# Nanobody variants against a DUF3717 domain-containing protein

The target was a DUF3717 domain-containing protein.

Target sequence: MSEISIHELEAAINFWRARSPSSGDELVLCKEASALSKPYALMIVQRQHTLSPDRLDGIAKLAWQSYVHLKNSL

Starting nanobody, numbered sequentially along the chain: EVKLVESGGGLVQPGGSLRLSCAASGFTVSTAEMGWYRQTPGKQRDLVADINTRGSTDYGDSVKGRFTISRDNTKNTVYLQMNSLKPEDTAVYYCAAFRFDGPLRLYWGQGTQVTVSS

Backbone model:
Amino acid sequence: MSEISIHELEAAINFWRARSPSSGDELVLCKEASALSKPYALMIVQRQHTLSPDRLDGIAKLAWQSYVHLKNSL
Amino acid sequence: EVKLVESGGGLVQPGGSLRLSCAASGFTVSTAEMGWYRQTPGKQRDLVADINTRGSTDYGDSVKGRFTISRDNTKNTVYLQMNSLKPEDTAVYYCAAFRFDGPLRLYWGQGTQVTVSS
Repeated sequence: MSEISIHELEAAINFWRARSPSSGDELVLCKEASALSKPYALMIVQRQHTLSPDRLDGIAKLAWQSYVHLKNSL
Repeated sequence: EVKLVESGGGLVQPGGSLRLSCAASGFTVSTAEMGWYRQTPGKQRDLVADINTRGSTDYGDSVKGRFTISRDNTKNTVYLQMNSLKPEDTAVYYCAAFRFDGPLRLYWGQGTQVTVSS
């Protein structure tokens, strides 16, 4: 998959939010959702509709790749 | 109601320093992904710095080593310490909060002008 839509990125963030344990820190994001939220916010502020996966780095790249792998296993 | 109010902008000479403040109301800053963005006329808004709910920070490449984001939970305020300022740092600086209170929402302050001019 070459380009990530803003909607696909939002879905990935929500996927990881749903997997976060319910705890006393109800608004604290897991590392995957937190890492993906930065490129998502940047896409909104720059009014970009797509993002190249190569623009993701570190934890964000792993979170995206793992999301794609896991959603395809369901 | 969520509000973000920036302050601390102004005119400064190259090599100078400024400290921006973002006072938040309507939510606790430690529960949001907080960040500073900047925009010059005719260009896109760019990330300057962010701080996540766990306290981890990240910076844009052009400001690493010169700018520091911090959070004071007792004042519900986020700061941007800007050192070694350059003319290319001239921009409107915006405070932003990315909150996960139901929908994913991005909130903005009004912006504060920073001008670095010799």

All structures and binding effects here were predicted by computation, and none was measured.

## CDR1 and the target's Ser34

The first variant carried Glu33Phe, replacing a binder glutamate that hydrogen-bonded to the target's Ser34. The mutation left the predicted interaction about as strong as before, and the starting sequence remained the working design. The ring lay against target Ser37 and Lys38, while binder Thr31 lost touch with target Leu27, so gains and losses may have cancelled.

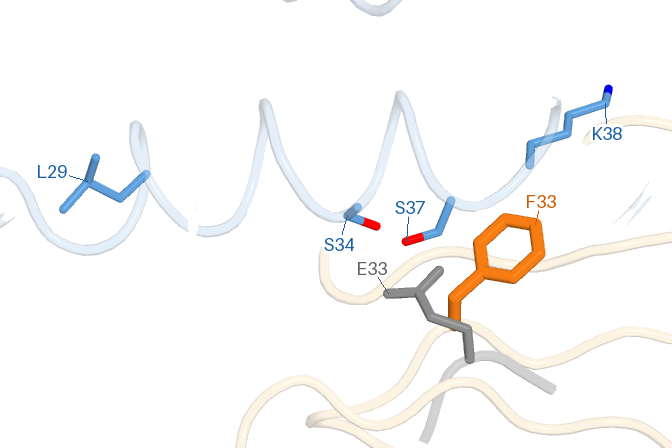
Glu33Phe beside target Leu29, Ser34, Ser37 and Lys38, with the old side chain in gray, the new one in orange and target residues in blue. Dashes in these pictures mark polar contacts in a single prediction; the text counts only contacts that most of the models share.

Glu33Ile exchanged the same hydrogen-bonding glutamate for a branched, nonpolar residue. With isoleucine present, the binder's modelled grip held steady, and the mutation was not kept. Ile33 met target Leu29, and binder Phe100 reached target Leu27, plausibly making up for the missing bond.

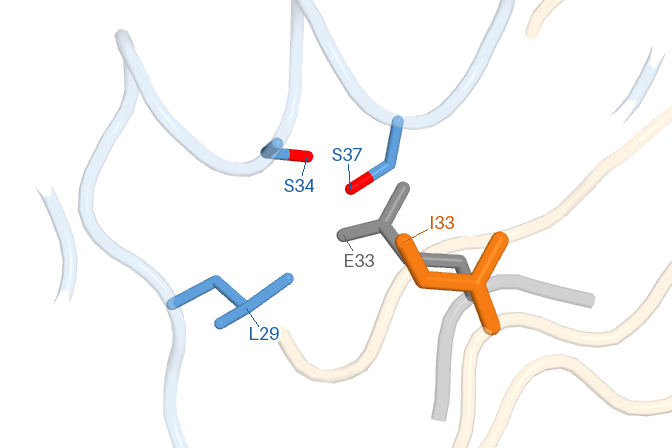
Glu33Ile with target Leu29, Ser34 and Ser37.

## Along the target helix from Ser34 to Ala41

In CDR3, Phe98Asn removed a ring that rested on target Tyr40 and Ala41. Swapped into the working design, it made little difference to predicted binding and was set aside. Asparagine only grazed target Ser37, Tyr40 and Ala41, suggesting that the ring had offered little net benefit.

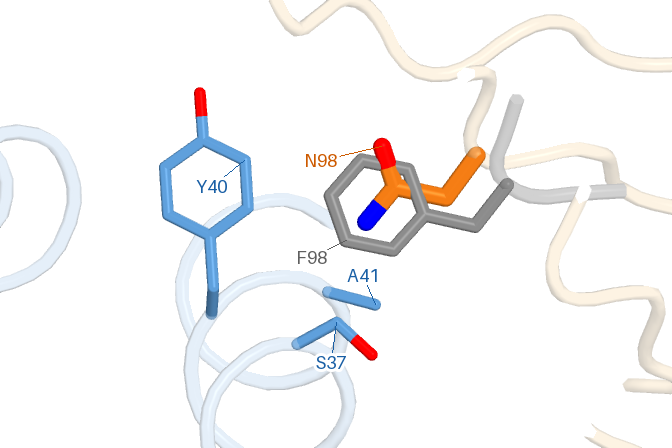
Phe98Asn with target Ser37, Tyr40 and Ala41.

Asn52His changed a CDR2 residue that just brushed target Ser34. This variant showed essentially unchanged binding in the prediction and was not carried forward. Histidine formed a hydrogen bond to that serine, but such bonds often gain little because they replace bonds to water.

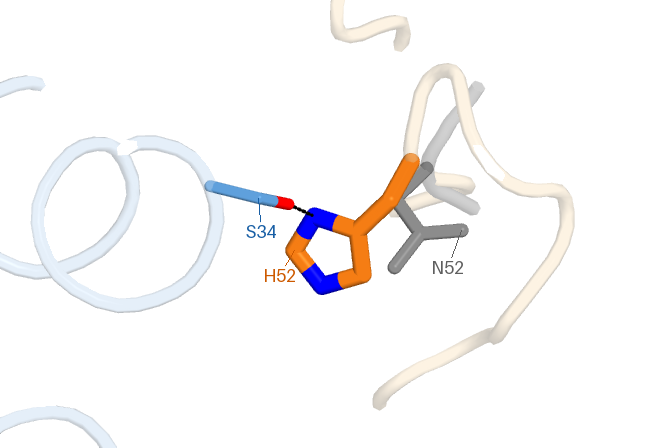
Asn52His next to target Ser34.

Phe98Leu put an aliphatic side chain in place of the ring on target Tyr40 and Ala41. With it, the nanobody ranked above the working design in predicted binding and took its place. Leu98 packed against target Ser37 and Tyr40. It probably fitted the helix more comfortably than phenylalanine while supplying nonpolar contact that asparagine could not.

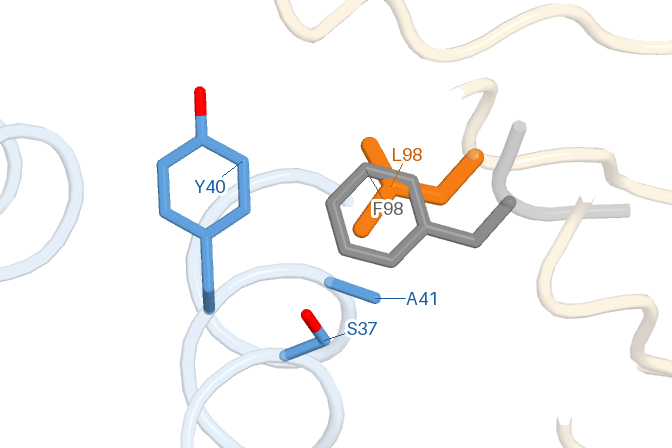
Phe98Leu with target Ser37, Tyr40 and Ala41.

## The target's Leu27 to Cys30 loop and its surroundings

Thr53Arg replaced a CDR2 threonine that hydrogen-bonded to the backbone of target Leu29. Due to this mutation, the predicted interaction was undermined, so threonine stayed. Arginine instead lay against target Leu27 and bonded to its backbone. Although contacts appeared elsewhere, binder Asn52 lost its bond to target Ser34, and binder Tyr37 left target Val45. The long side chain may have nudged the nanobody into a poorer position.

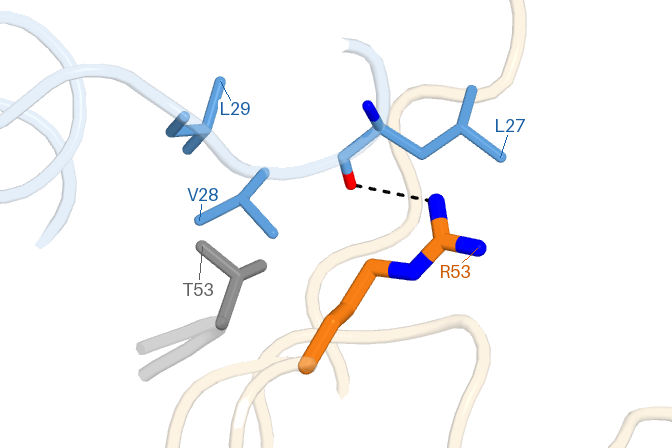
Thr53Arg beside target Leu27, Val28 and Leu29.

The next variant combined Glu33Asp, Met34Trp, Thr53Arg and Leu98Tyr. In the working design, Glu33 touched target Ser37, Thr53 bonded to the target's Leu29 backbone, Leu98 met target Ser37 and Tyr40, and Met34 had no consistent partner on the target. With all four present, the expected hold loosened sharply, and the set was dropped. No reliable bound arrangement emerged, so contacts could not identify a cause. Position 34 usually points into a nanobody's core, where tryptophan may have been too bulky.

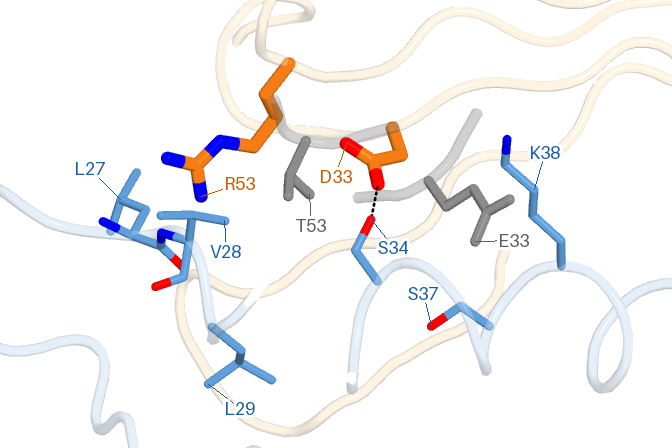
Thr53Arg and Glu33Asp with target Leu27 to Leu29, Ser34, Ser37 and Lys38.

Asn52Trp, Arg54Leu, Phe100Val and Leu106Ile also came together. Asn52 had bonded to target Ser34, Arg54 had leaned on target Val28, and Leu106 on target Ile44. Phe100 had touched target Arg17, Leu29 and Ser37, with its backbone bonded to the arginine. Introduced into the working design, these mutations severely impaired predicted binding and were discarded. The complex could not be modelled with confidence, perhaps because several separate contacts were disturbed at once.

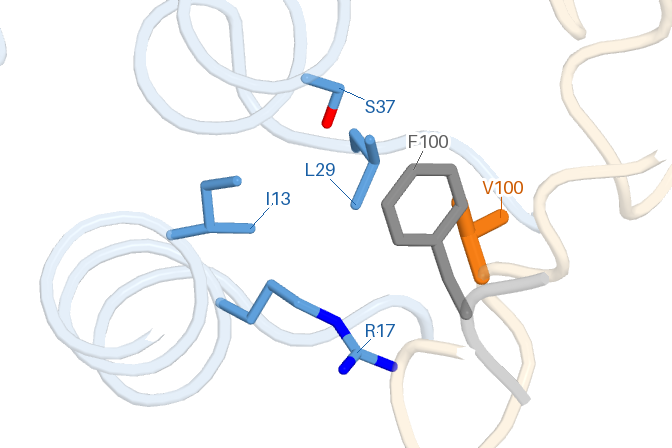
Phe100Val with target Ile13, Arg17, Leu29 and Ser37.

## CDR3 and the surface around target Arg17

Leu104Tyr changed a binder leucine nestled among target Glu10, Ile13 and Tyr40. The variant showed greatly reduced binding in the prediction, and leucine was retained. There was no dependable pose to inspect, but the larger, more polar ring may have been hard to accommodate with the rest of CDR3 unchanged.

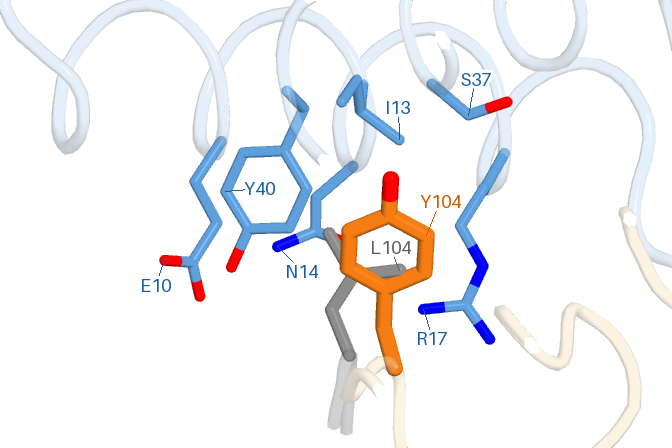
Leu104Tyr among target Glu10, Ile13, Asn14, Arg17, Ser37 and Tyr40.

Asp101Thr removed a charge from a binder position that only skimmed target Arg17. With threonine there, the nanobody ranked higher as a predicted binder and became the working design. Thr101 and its neighbour Phe100 both met target Leu27, and binder Asp50 gained a salt bridge to target Lys38, though some packing on target Arg17 and Ser37 disappeared. Threonine's methyl group probably suited the nonpolar leucine better than a carboxylate did.

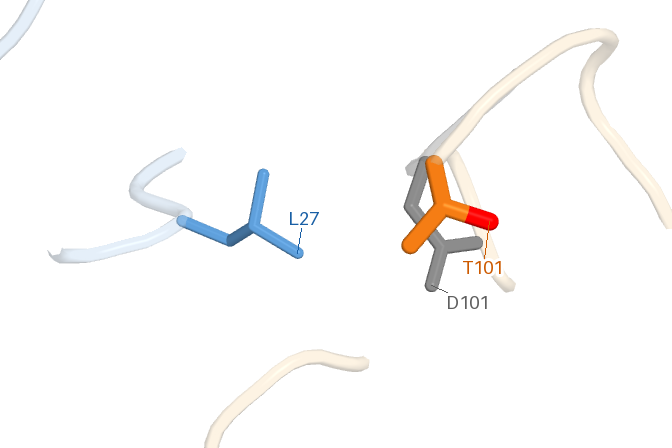
Asp101Thr next to target Leu27.

Another variant joined Thr53Ala, Phe100Gln, Leu104Tyr and Leu106Ile. Thr53 had bonded to the target's Leu29 backbone, and Phe100 had covered target Leu27 and Leu29 while bonding to Arg17. Leu104 had contacted target Ile13, Arg17 and Tyr40, and Leu106 target Ile44. Owing to these mutations, the computed interaction was weakened, and none was kept.

This time Tyr104 found a place, hydrogen-bonding to target Ser37. Gln100 spread across target Arg17 and Leu27 to Leu29, and Ile106 added target Ala41. However, Ala53 could not make threonine's bond, and binder Glu33 and Arg54 lost packing on the target loop. Those losses may have outweighed the new contacts.

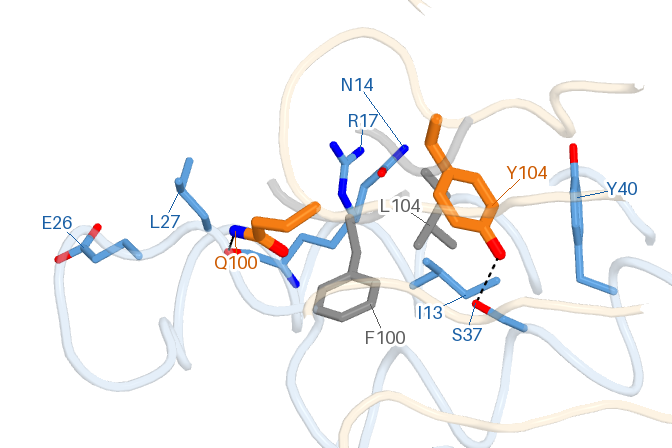
Phe100Gln and Leu104Tyr near target Ile13, Arg17, Leu27, Ser37 and Tyr40, with the old binder laid onto the new pose.

Asn52Phe, Arg54Gly, Gly102Asp and Leu104Thr spanned CDR2 and CDR3. Asn52 had bonded to target Ser34, Arg54 had rested on target Val28, and the Gly102 backbone had bonded to target Arg17. Leu104 had sat against target Ile13, Arg17 and Tyr40. Once all four mutations were present, the modelled grip was far looser, and the working design stood. No trustworthy pose was found. Shrinking Leu104 may have cost nonpolar packing, but its effect could not be separated from the others.

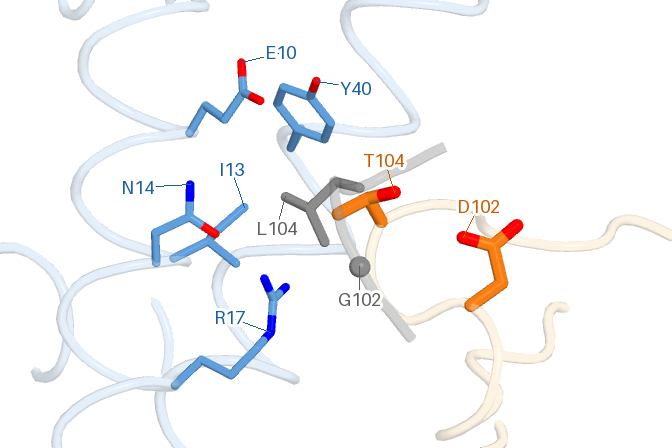
Leu104Thr and Gly102Asp with target Glu10, Ile13, Asn14, Arg17 and Tyr40.

## Around the target's Lys38

Asp50Trp replaced the CDR2 aspartate that lay against target Lys38 and formed a salt bridge with it. Swapped into the working design, it boosted predicted binding and was carried forward. Tryptophan covered target Ser37, Lys38 and Ala41, while binder Leu47 reached the same lysine and binder Thr53 met target Val28. The broader packing apparently outweighed both the lost salt bridge and a new approach of like charges, binder Asp58 and target Asp57.

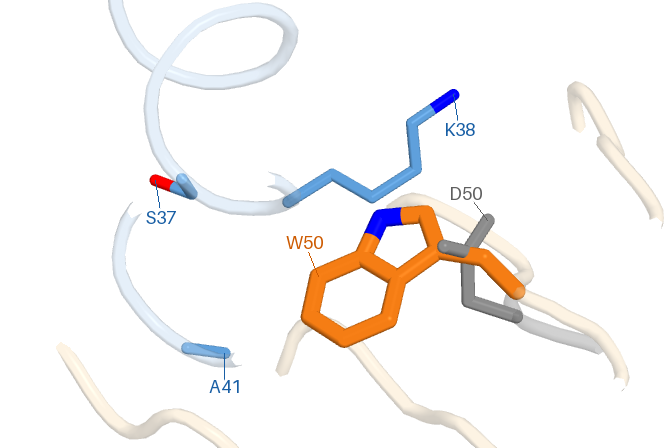
Asp50Trp with target Ser37, Lys38 and Ala41.

Next came Glu33Leu, Trp50Glu, Asn52Asp and Gly102Asp. Glu33 and Asn52 had both bonded to target Ser34, with Glu33 also touching target Leu29. Trp50 had covered target Ser37, Lys38 and Ala41, and the Gly102 backbone had bonded to target Arg17. This variant showed improved binding in the prediction and became the working design.

Leu33 now packed against target Ser37 and Lys38, and Glu50 against the lysine. Asp52 kept the bond to target Ser34 and added a salt bridge to Lys38, which also bonded to binder Ser56. Asp102 formed a salt bridge with target Arg17. Matching both positive residues while preserving packing on the helix likely helped, though no single mutation could be credited.

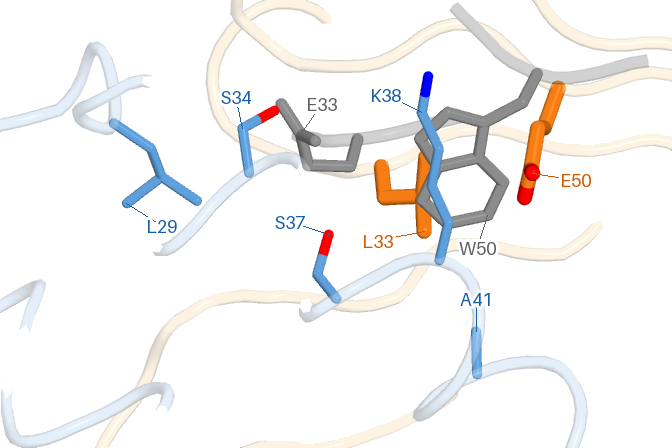
Glu33Leu and Trp50Glu with target Leu29, Ser34, Ser37, Lys38 and Ala41.

## The edge of CDR1 and the helical face of the target

Thr28Ser trimmed a CDR1 residue with no lasting contact to the target. With it, the nanobody ranked alongside the working design in predicted binding, and threonine stayed. Serine made no steady contact either, which probably explains the neutral result, although binder Arg54 lost touch with target Cys30.

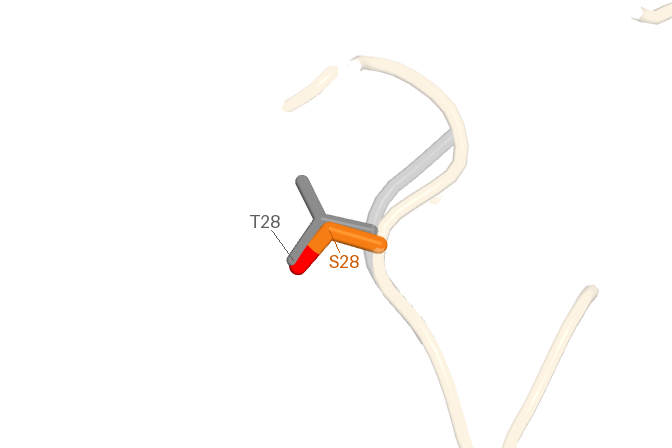
Thr28Ser, with no target residue close enough to be drawn.

Glu50Gln, Asp52Phe, Leu104Trp and Leu106Ile were tried together. Both acids had contacted target Lys38, and Asp52 also target Ser34. Leu104 had sat among target Glu10, Ile13, Arg17 and Tyr40, and Leu106 on target Ile44. Due to this combination, the predicted interaction was badly undermined, and the variant was dropped. Without a credible pose the cause stayed uncertain, but lost charge pairing and crowding at position 104 were both plausible.

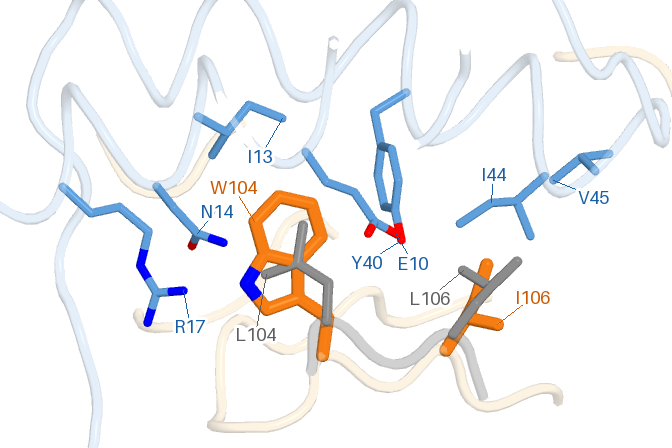
Leu104Trp and Leu106Ile with target Glu10, Ile13, Arg17, Tyr40, Ile44 and Val45.

## The interface as a whole

The best design carried Glu33Leu, Asp50Glu, Asn52Asp, Phe98Leu, Asp101Thr and Gly102Asp. It ranked far above the start in predicted binding, and its interface was modelled with confidence.

Its sequence: EVKLVESGGGLVQPGGSLRLSCAASGFTVSTALMGWYRQTPGKQRDLVAEIDTRGSTDYGDSVKGRFTISRDNTKNTVYLQMNSLKPEDTAVYYCAALRFTDPLRLYWGQGTQVTVSS

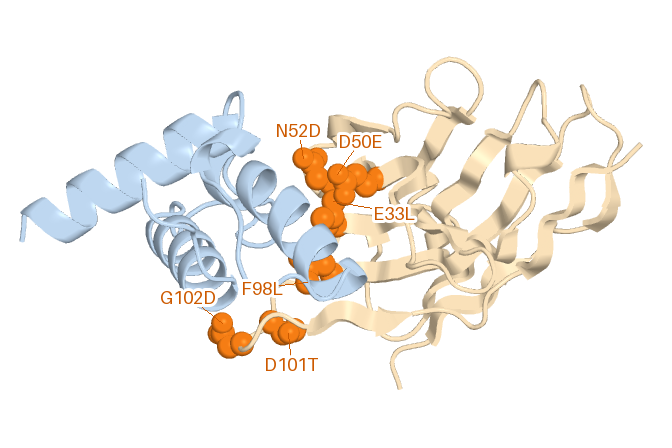
The whole complex, with the target in pale blue, the binder in pale orange and side chains that differ from the start as orange spheres.

Against the target's helices, the predictions favored medium-sized nonpolar side chains: binder Leu98 on target Tyr40, Leu104 between target Ile13 and Tyr40, and Leu106 on target Ile44. The nanobody's framework, never varied, extended this surface with Tyr37 and Trp108 on target Val45 and polar contacts to target Gln46.

They also favored acidic partners for the target's positive residues, with binder Asp52 and Asp58 at Lys38 and binder Asp102 at Arg17. Packing beside the lysine, from binder Trp50 or Leu33, appeared useful too. At the target loop, the preferred design kept a short hydrogen-bonding Thr53, Arg54 and an aromatic Phe100, followed by an uncharged Thr101.

The predictions argued against arginine at binder position 53 and especially against replacing Leu104. Every variant that changed this leucine fared worse, although only tyrosine was tested alone.